Interviewer: What part of the target does this nanobody cover?

Designer: The target is a bacterial protein with a PPM-type phosphatase domain. The nanobody covers an aspartate-rich pocket, the loops around it and a neighbouring helical patch. None of these binders has been made or assayed, so every structure and outcome here is a prediction.

Interviewer: Here are the sequences, numbered sequentially along each chain rather than by an antibody scheme.

Target: MKDFKIVWSARSECGPNRKKNEDTIFPAISGSSKPPFKAAVCDGLGGHVNGDVASKIAADTLLEEITDLNQIITEANKNILEYQDKNPSSLGMGTTMTAISIDSDALMKIGHVGDSRCYVLSDRNLIKVTEDQNVPGYQNVLKQALGSNEKLNIQEVDFQLQIGDVVFLCSDGLYNEVGEEYIKKKMQDGISADTFVSEVLLLNPKDNVSAIVINVV

Starting nanobody: QVQLVESGGGSVQAGGSLRLSCAASGTTDNIFLVGWFRQAPGKEREGVAALSIFSGSTYYADSVKGRFTVSLDNAKNTVYLQMNSLKPEDTALYYCAAREYFIRSDNVAEAYNYWGQGTQVTVSA

Backbone model:
């Protein structure tokens, strides 16, 4: 189907147990548009040196006219490293980046570094399309993130969407509080990111909470 | 697995200089940041300097800026801390530490994955 639109909701909150929201999402506000469409969740690596600066730099690369997600993530990494060179107190800052694009044929491309997640609800089945890049057995430890090395192991995935599919991007502050069955049910029920984040906040989450819910309509 | 061994500590009079070494062994290919920390008696451990292995960028705490220099010798897998114009308040046990992974923590020292056992620096008035 060629005539479709993207309707999305987006919300990012500090949560009750952090002093600062180091997550950055793009788009930052809810809306609708025709394709092409881009989105990302960037989880700044928490509580030490400028994680919020790192996640903001990463998310801001989606404003550039680059369409290839590998190039976007590589440019984001370069921009973070250049910021560290100019701002020594930020040395060691980093961020995850889970980014998607949707073209006019509803082909979704995913570029992924870290442990934020992209899910797709399709035909009532929840599919986790990204793979977490944690050190096995250590949920709070990442094998890589933007800001450490010029070269990244970027996971790249293609996913053909159909009308009625829901794409869900979230940071670990959401999925550590609720399980995949909860996520599946809420996406089947048509939850907005605003409502979903509100429900998670009632669970007294330990981390920043970010979500983007993307409907193909 | 990474092992870090500090050396070069000792006693010096105020105004003097010392060079500390941090020799790294094991699987060091993914180390991206090395930091120097110090702990004076009865005080909390504090960061004094850091070096990005990738970019060569350096950070210094305000208390040592202009007096301490961190550098890398890739051929020897060794990071150095050159300490000039030493003051009695620089007296501490000095540790090197390395980061291979990102750890989600509010504490700077907790972000470091590997630690040496420390080398003593004593600066007399």
């Amino acid at each position: 189907m060629k005539d479709f639109k993207i309707v999305w909701s987006a919300r990012s909150e500090c949560g009750p147990n952090r002093k600062k929201n180091e997550d950055t999402i793009f788009p930052a506000i809810s809306g609708s548009s025709k394709p092409p469409f881009k989105a990302a969740v960037c989880d700044g690596l928490g509580g030490h040196v400028n994680g919020d600066v790192a996640s903001k730099i990463a998310a801001d690369t989606l404003l550039e006219e680059i369409t290839d997600l590998n190039q976007i993530i590589t440019e984001a990494n370069k921009n973070i490293l250049e910021y560290q060179d100019k701002n020594p107190s930020s040395l060691g800052m980093g961020t995850t980046m889970t980014a998607i694009s949707i073209d006019s044929d509803a082909l979704m491309k995913i570029g992924h570094v870290g442990d934020s997640r992209c899910y797709v609800l399709s035909d009532r089945n929840l599919i986790k399309v990204t793979e977490d890049q944690n050190v096995p057995g250590y949920q709070n430890v990442l094998k890589q993130a933007l800001g450490s090395n010029e070269k990244l192991n970027i996971q790249e995935v293609d996913f053909q969407l159909q009308i009625g599919d829901v794409v869900f991007l979230c940071s670990d502050g959401l999925y550590n509080e609720v399980g995949e069955e909860y996520i599946k049910k809420k996406m089947q029920d048509g939850i907005s990111a605003d409502t979903f984040v509100s429900e998670v906040l009632l669970l007294n989450p330990k981390d920043n909470v970010s979500a983007i819910v993307i409907n193909v309509v | 697995q990474v092992q870090l061994v500090e050396s070069g500590g000792g006693s010096v009079q105020a105004g003097g200089s010392l060079r500390l070494s941090c020799a790294a062994s094991g699987t060091t290919d993914n180390i991206f940041l090395v930091g120097w920390f110090r702990q004076a008696p009865g005080k909390e451990r504090e960061g004094v300097a850091a070096l990005s292995i990738f970019s060569g960028s350096t950070y210094y705490a305000d208390s040592v800026k202009g007096r301490f220099t961190v550098s890398l010798d890739n051929a020897k897998n060794t990071v150095y801390l050159q300490m000039n114009s030493l003051k009695p308040e620089d007296t501490a046990l000095y540790y090197c530490a390395a980061r291979e992974y990102f750890i989600r923590s509010d504490n700077v020292a907790e972000a470091y994955n590997y630690w040496g056992q420390g080398t003593q620096v004593t600066v007399s008035a």

We compare each mutant with the baseline, the best design so far. Take phenylalanine 32 to leucine, in the binder's CDR1, where the ring rests against the target's Ser148. Is this mutant predicted to bind worse?

Designer: Yes, far worse, and it has no reliable docked position. Leucine is still hydrophobic, but it may be a poor substitute for a flat ring against that target loop.

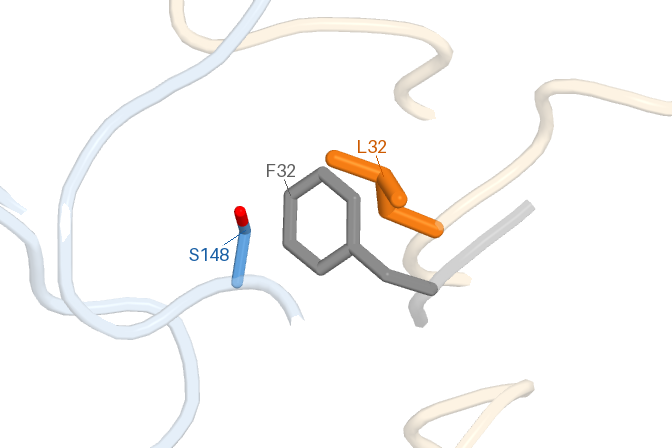
Phenylalanine 32 to leucine near Ser148, with the old side chain in gray, the new one in orange and target residues in blue. In every panel, a dashed line is a polar contact in that particular model; a bond that most other predictions lack is treated as absent in the text.

Interviewer: In CDR2, Thr58 only grazes the target's Pro88 and Leu91. True or false: threonine 58 to alanine weakens predicted binding.

Designer: False, the prediction is stronger binding, and this becomes the baseline. Alanine grazes the same residues, while the binder's Arg99 now nestles against the target's Gly92. The contacts at position 58 don't explain the gain.

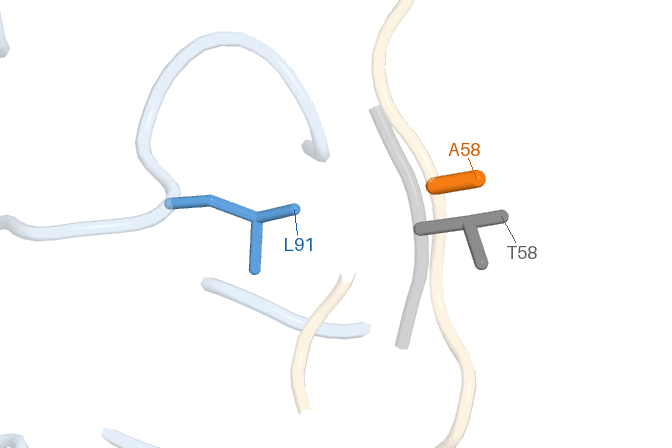
Threonine 58 to alanine, beside the target's Leu91.

Interviewer: Now a combination: alanine 50 to serine, tyrosine 59 to aspartate, arginine 104 to tyrosine and serine 105 to arginine. In CDR2, Ala50 brushes the target's Leu91, and Tyr59 lies against Pro88 and Ser89. In CDR3, Arg104 forms salt bridges with the target's Asp43, Asp115 and Asp172, touches Leu45 and makes a backbone hydrogen bond with Asn140. Ser105 skims Gly47 and His48. Would you expect better or worse binding?

Designer: Far worse, with no dependable model of the complex. Removing a positive charge from an acidic pocket is a plausible cause, but no swap here is isolated.

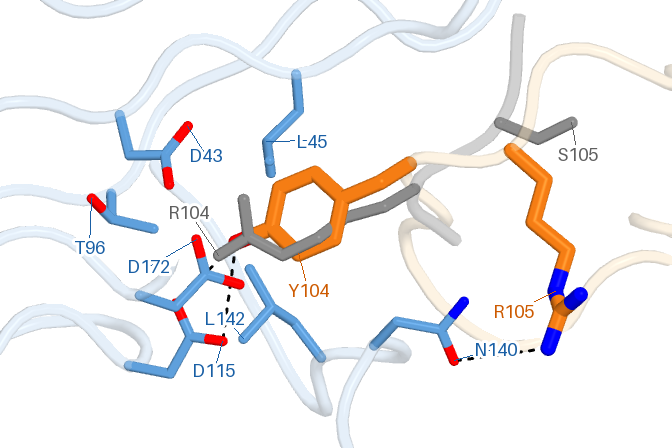
Arginine 104 to tyrosine and serine 105 to arginine, with target residues including Asp43, Asp115 and Asp172.

Interviewer: Another mutant combines isoleucine 31 to serine, phenylalanine 32 to leucine, phenylalanine 54 to serine and phenylalanine 102 to leucine. Ile31 has no stable partner, Phe32 meets the target's Ser148, and Phe54 meets Asn149. In CDR3, Phe102 sits among the target's Leu45, Gly94, Ala145 and Ser148, with its backbone hydrogen-bonded to that of Leu142. What happens to the computed favourability of binding?

Designer: It drops sharply, and the binder's placement is uncertain. Leucine at 32 is very damaging by itself, so we can't tell what the other swaps cost.

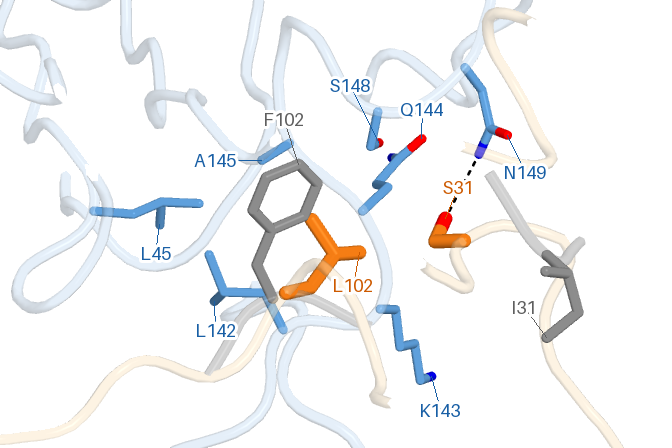
Phenylalanine 102 to leucine and isoleucine 31 to serine, with target residues including Leu45, Leu142, Ala145 and Ser148.

Interviewer: Leu33, in CDR1, presses against the target's Leu91. True or false: leucine 33 to tryptophan would favour binding in the model.

Designer: False; it strongly disfavours it, and no convincing arrangement emerges. The paired leucines make a hydrophobic contact that probably depends on shape, and the bulky indole may not fit.

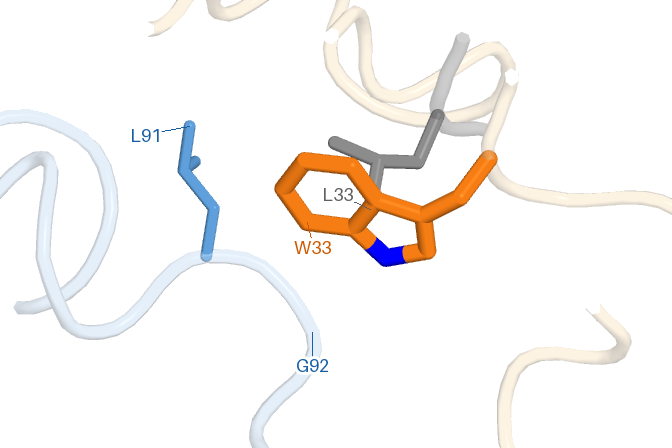
Leucine 33 to tryptophan, near the target's Leu91 and Gly92.

Interviewer: Tyr101, in CDR3, lies across the target's Val135, Val141 and Lys143. True or false: with tyrosine 101 to methionine, the binder is predicted to hold less tightly.

Designer: True, less tightly. Methionine keeps the valine contacts but loses Lys143, and the binder's Arg99 no longer nestles against Gly92. A broad ring seems better at covering both the valines and the lysine's hydrocarbon stem.

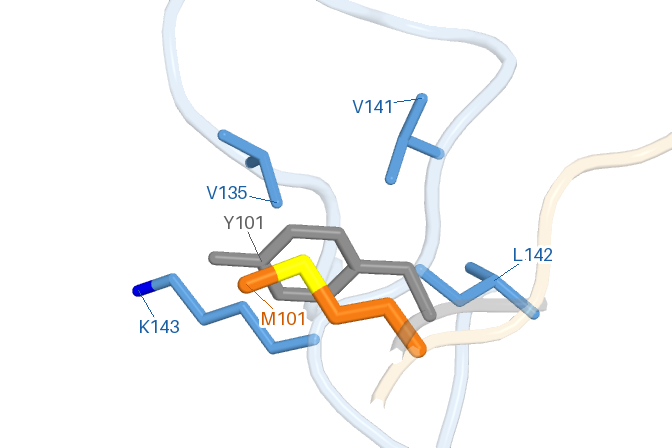
Tyrosine 101 to methionine, with the target's Val135, Val141, Leu142 and Lys143.

Interviewer: What about isoleucine 31 to valine alone? That CDR1 residue has no lasting contact with the target. Is predicted binding worse?

Designer: No, the two are comparable, and the baseline stays. Valine finds no partner either, so trimming a carbon probably matters little. A backbone hydrogen bond appears between the binder's Ser105 and the target's His48, without a clear benefit.

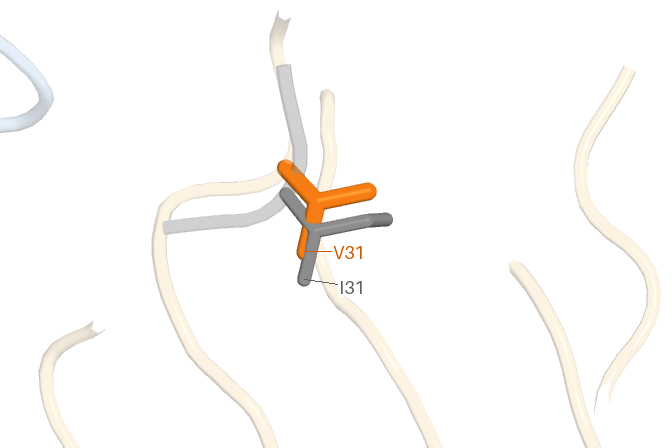
Isoleucine 31 to valine, with no target residue close enough to draw.

Interviewer: Ser105 itself only skims the target's Gly47 and His48 in the baseline. True or false: serine 105 to threonine makes a weaker binder in the prediction.

Designer: False, a stronger one, so we keep it. Threonine lightly touches Gly46 and Gly47, hardly enough to explain the gain. Its branched side chain might steady CDR3 next to Arg104, but that is conjecture.

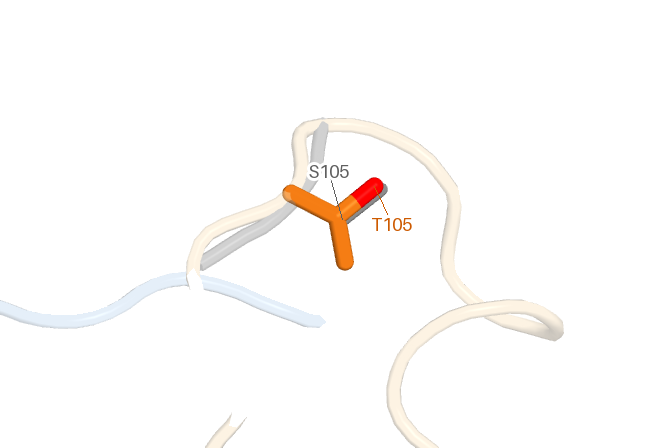
Serine 105 to threonine, with no target residue near enough to be shown.

Interviewer: Back to Leu33 and its contact with the target's Leu91. Would leucine 33 to proline be expected to bind better or worse?

Designer: Much worse. Proline scarcely reaches Leu91 and Gly92. The binder's Phe32 picks up Gln84 and Leu91, and its Ser55 leans on Asp85, but these don't compensate. Proline also constrains the backbone, and together with tryptophan it suggests that leucine's size and shape suit this spot.

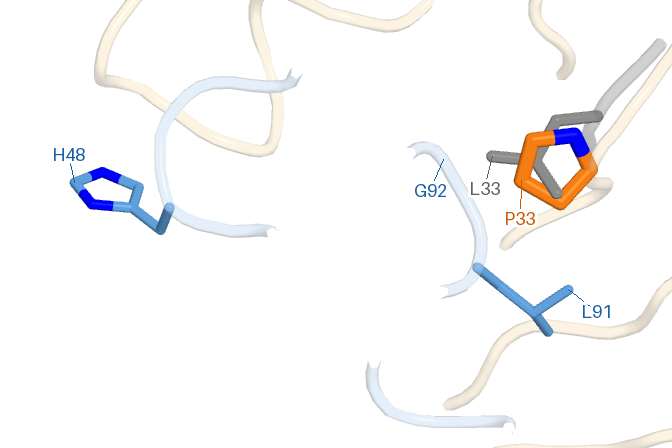
Leucine 33 to proline, with the target's His48, Leu91 and Gly92.

Interviewer: In the current baseline, Phe54 of CDR2 has no consistent contact with the target. How does phenylalanine 54 to asparagine affect the computed favourability of binding?

Designer: It goes up, and the swap is carried forward. Asn54 hydrogen-bonds to the backbone of the target's Ser148, and the binder's Phe102 gains contact with Met93. A hydrogen-bonding side chain probably suits this largely polar edge better than an unengaged ring.

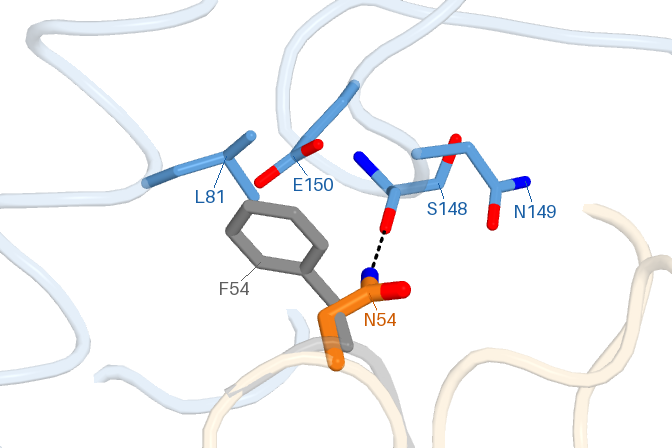
Phenylalanine 54 to asparagine, with the target's Leu81, Ser148, Asn149 and Glu150.

Interviewer: Consider phenylalanine 32 to threonine, asparagine 54 to glutamine, arginine 104 to tyrosine and asparagine 107 to serine together. Phe32 and Asn54 both engage the target's Ser148, Arg104 pairs with the pocket's aspartates, and Asn107 in CDR3 brushes His48. True or false: the prediction favours this mutant.

Designer: False; it is heavily disfavoured, with no trustworthy binding geometry. Tyrosine again cannot replace arginine's charge, but the ring at 32 is also gone, so the blame can't be assigned.

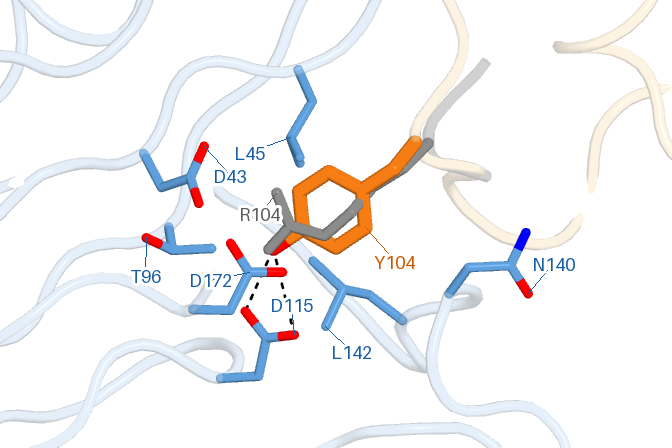
Arginine 104 to tyrosine, with target residues including Asp43, Asp115, Asn140 and Asp172.

Interviewer: Ile103, in CDR3, rests on the target's Val141. True or false: isoleucine 103 to valine loosens predicted binding.

Designer: False; it is roughly equal, and the baseline keeps isoleucine. Valine also reaches Val141, so either branched hydrophobic side chain seems sufficient.

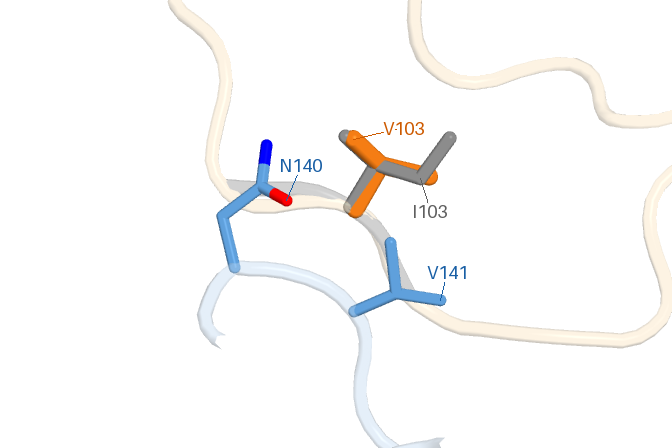
Isoleucine 103 to valine, beside the target's Asn140 and Val141.

Interviewer: Now take asparagine 54 to arginine, arginine 99 to methionine, isoleucine 103 to valine and valine 108 to proline. Asn54 and Arg99 hydrogen-bond to the target's backbone at Ser148 and Gly92, respectively. Ile103 touches Val141, and Val108 in CDR3 touches His48. Is this mutant predicted to bind worse?

Designer: No, better, and the whole set joins the baseline. Arg54 forms a salt bridge with the target's Asp85, hydrogen-bonds to the backbone of Leu81, and lies against Leu81 and Glu150. Met99 loses the hydrogen bond and only grazes Gly92. Val103 and Pro108 keep their positions' partners, and Phe102 adds the target's Gly147. A long, positive side chain among acidic residues is an appealing explanation, but only the valine swap appears on its own, and it changes little.

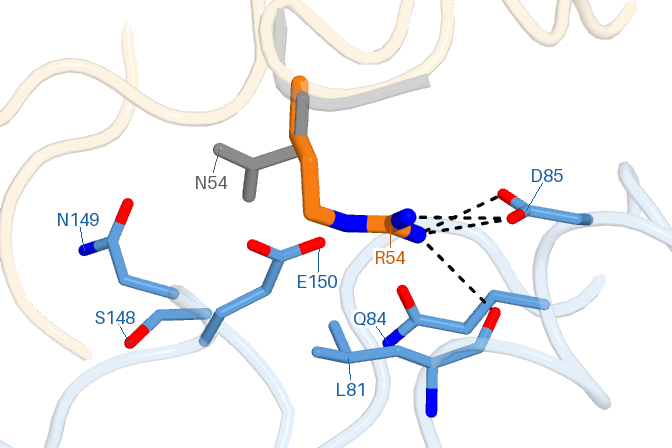
Asparagine 54 to arginine, with target residues including Leu81, Asp85 and Glu150.

Interviewer: Phe32 still rests against the target's Ser148. True or false: phenylalanine 32 to asparagine weakens modelled binding.

Designer: True, it becomes weaker. Asn32 stays against Ser148 and even hydrogen-bonds to its backbone, while the binder's Ser57 shifts its hydrogen bond from the side chain of the target's Asp85 to the backbone. As with leucine, the ring's broad surface seems hard to replace.

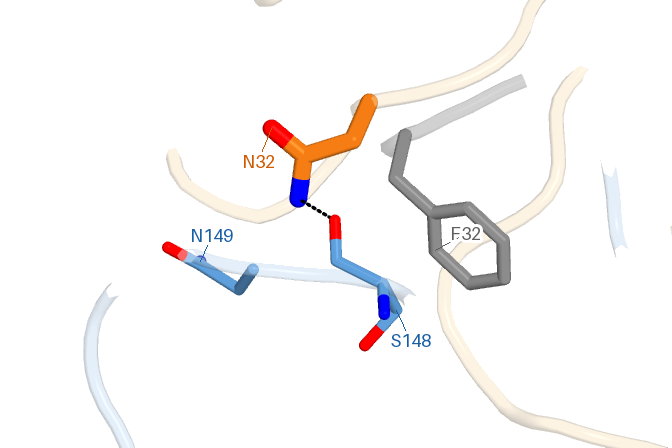
Phenylalanine 32 to asparagine, near the target's Ser148 and Asn149.

Interviewer: Ala58 just brushes the target's Pro88 and Leu91. Would alanine 58 to asparagine give better or worse predicted binding?

Designer: Neither; about the same, so alanine stays. Asparagine touches those residues just as lightly, and the binder's Ser57 gains contact with Leu91. Small size alone therefore seems unlikely to explain alanine's advantage over threonine.

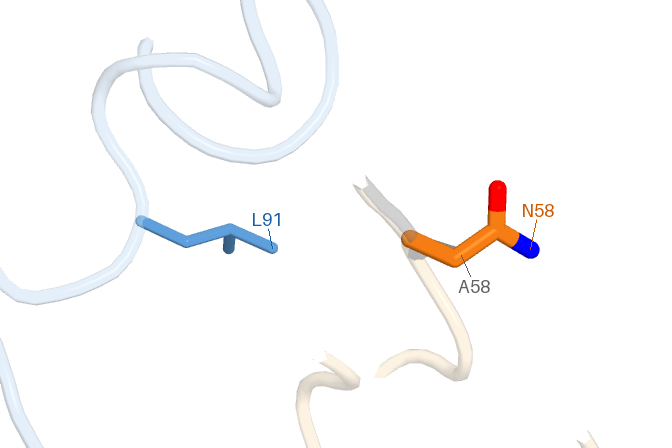
Alanine 58 to asparagine, beside the target's Leu91.

Interviewer: Which design comes out best overall?

Designer: The one with Arg54, Ala58, Met99, Val103, Thr105 and Pro108. It is predicted to bind far better than the starting nanobody, and its interface is modelled with confidence.

Final nanobody: QVQLVESGGGSVQAGGSLRLSCAASGTTDNIFLVGWFRQAPGKEREGVAALSIRSGSAYYADSVKGRFTVSLDNAKNTVYLQMNSLKPEDTALYYCAAMEYFVRTDNPAEAYNYWGQGTQVTVSA

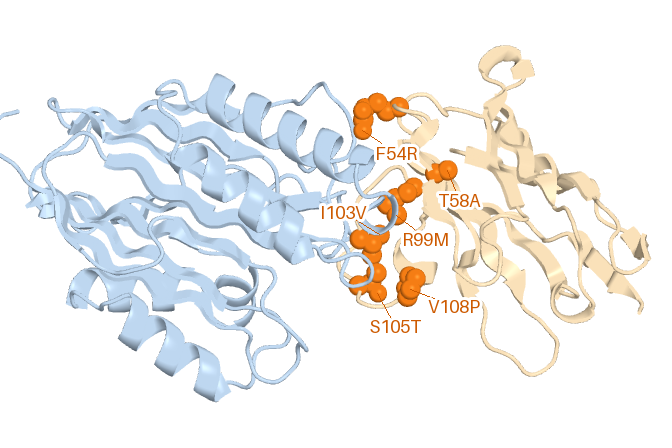
The final complex, with the target in pale blue, the binder in pale orange and side chains that differ from the start as orange spheres.

Interviewer: So what does this target want from a binder?

Designer: The predictions favour a CDR3 with arginine at 104 among the target's Asp43, Asp115 and Asp172, and phenylalanine at 102 between Leu45 and the loop around Ala145, though neither is swapped alone. Beside them, they favour tyrosine at 101 over the target's valines and Lys143, isoleucine or valine at 103, and threonine at 105. In the final model, the binder's Thr105 makes a backbone hydrogen bond with Gly47, Asp106 pairs with the target's Arg18, and Pro108 rests on His48.

In CDR1, they favour phenylalanine at 32 against the target's Ser148 and leucine at 33 against Leu91. In CDR2, they favour a polar side chain at 54 that reaches the target, such as asparagine or the final arginine. The binder's Ser55 and Ser57 hydrogen-bond to Asp85, and Tyr59 covers Pro88 and Ser89.

Positions 31 and 58 offer some freedom. The predictions argue against giving up the rings at 32 and 101, putting tryptophan or proline at 33, and, less conclusively, removing the charge at 104.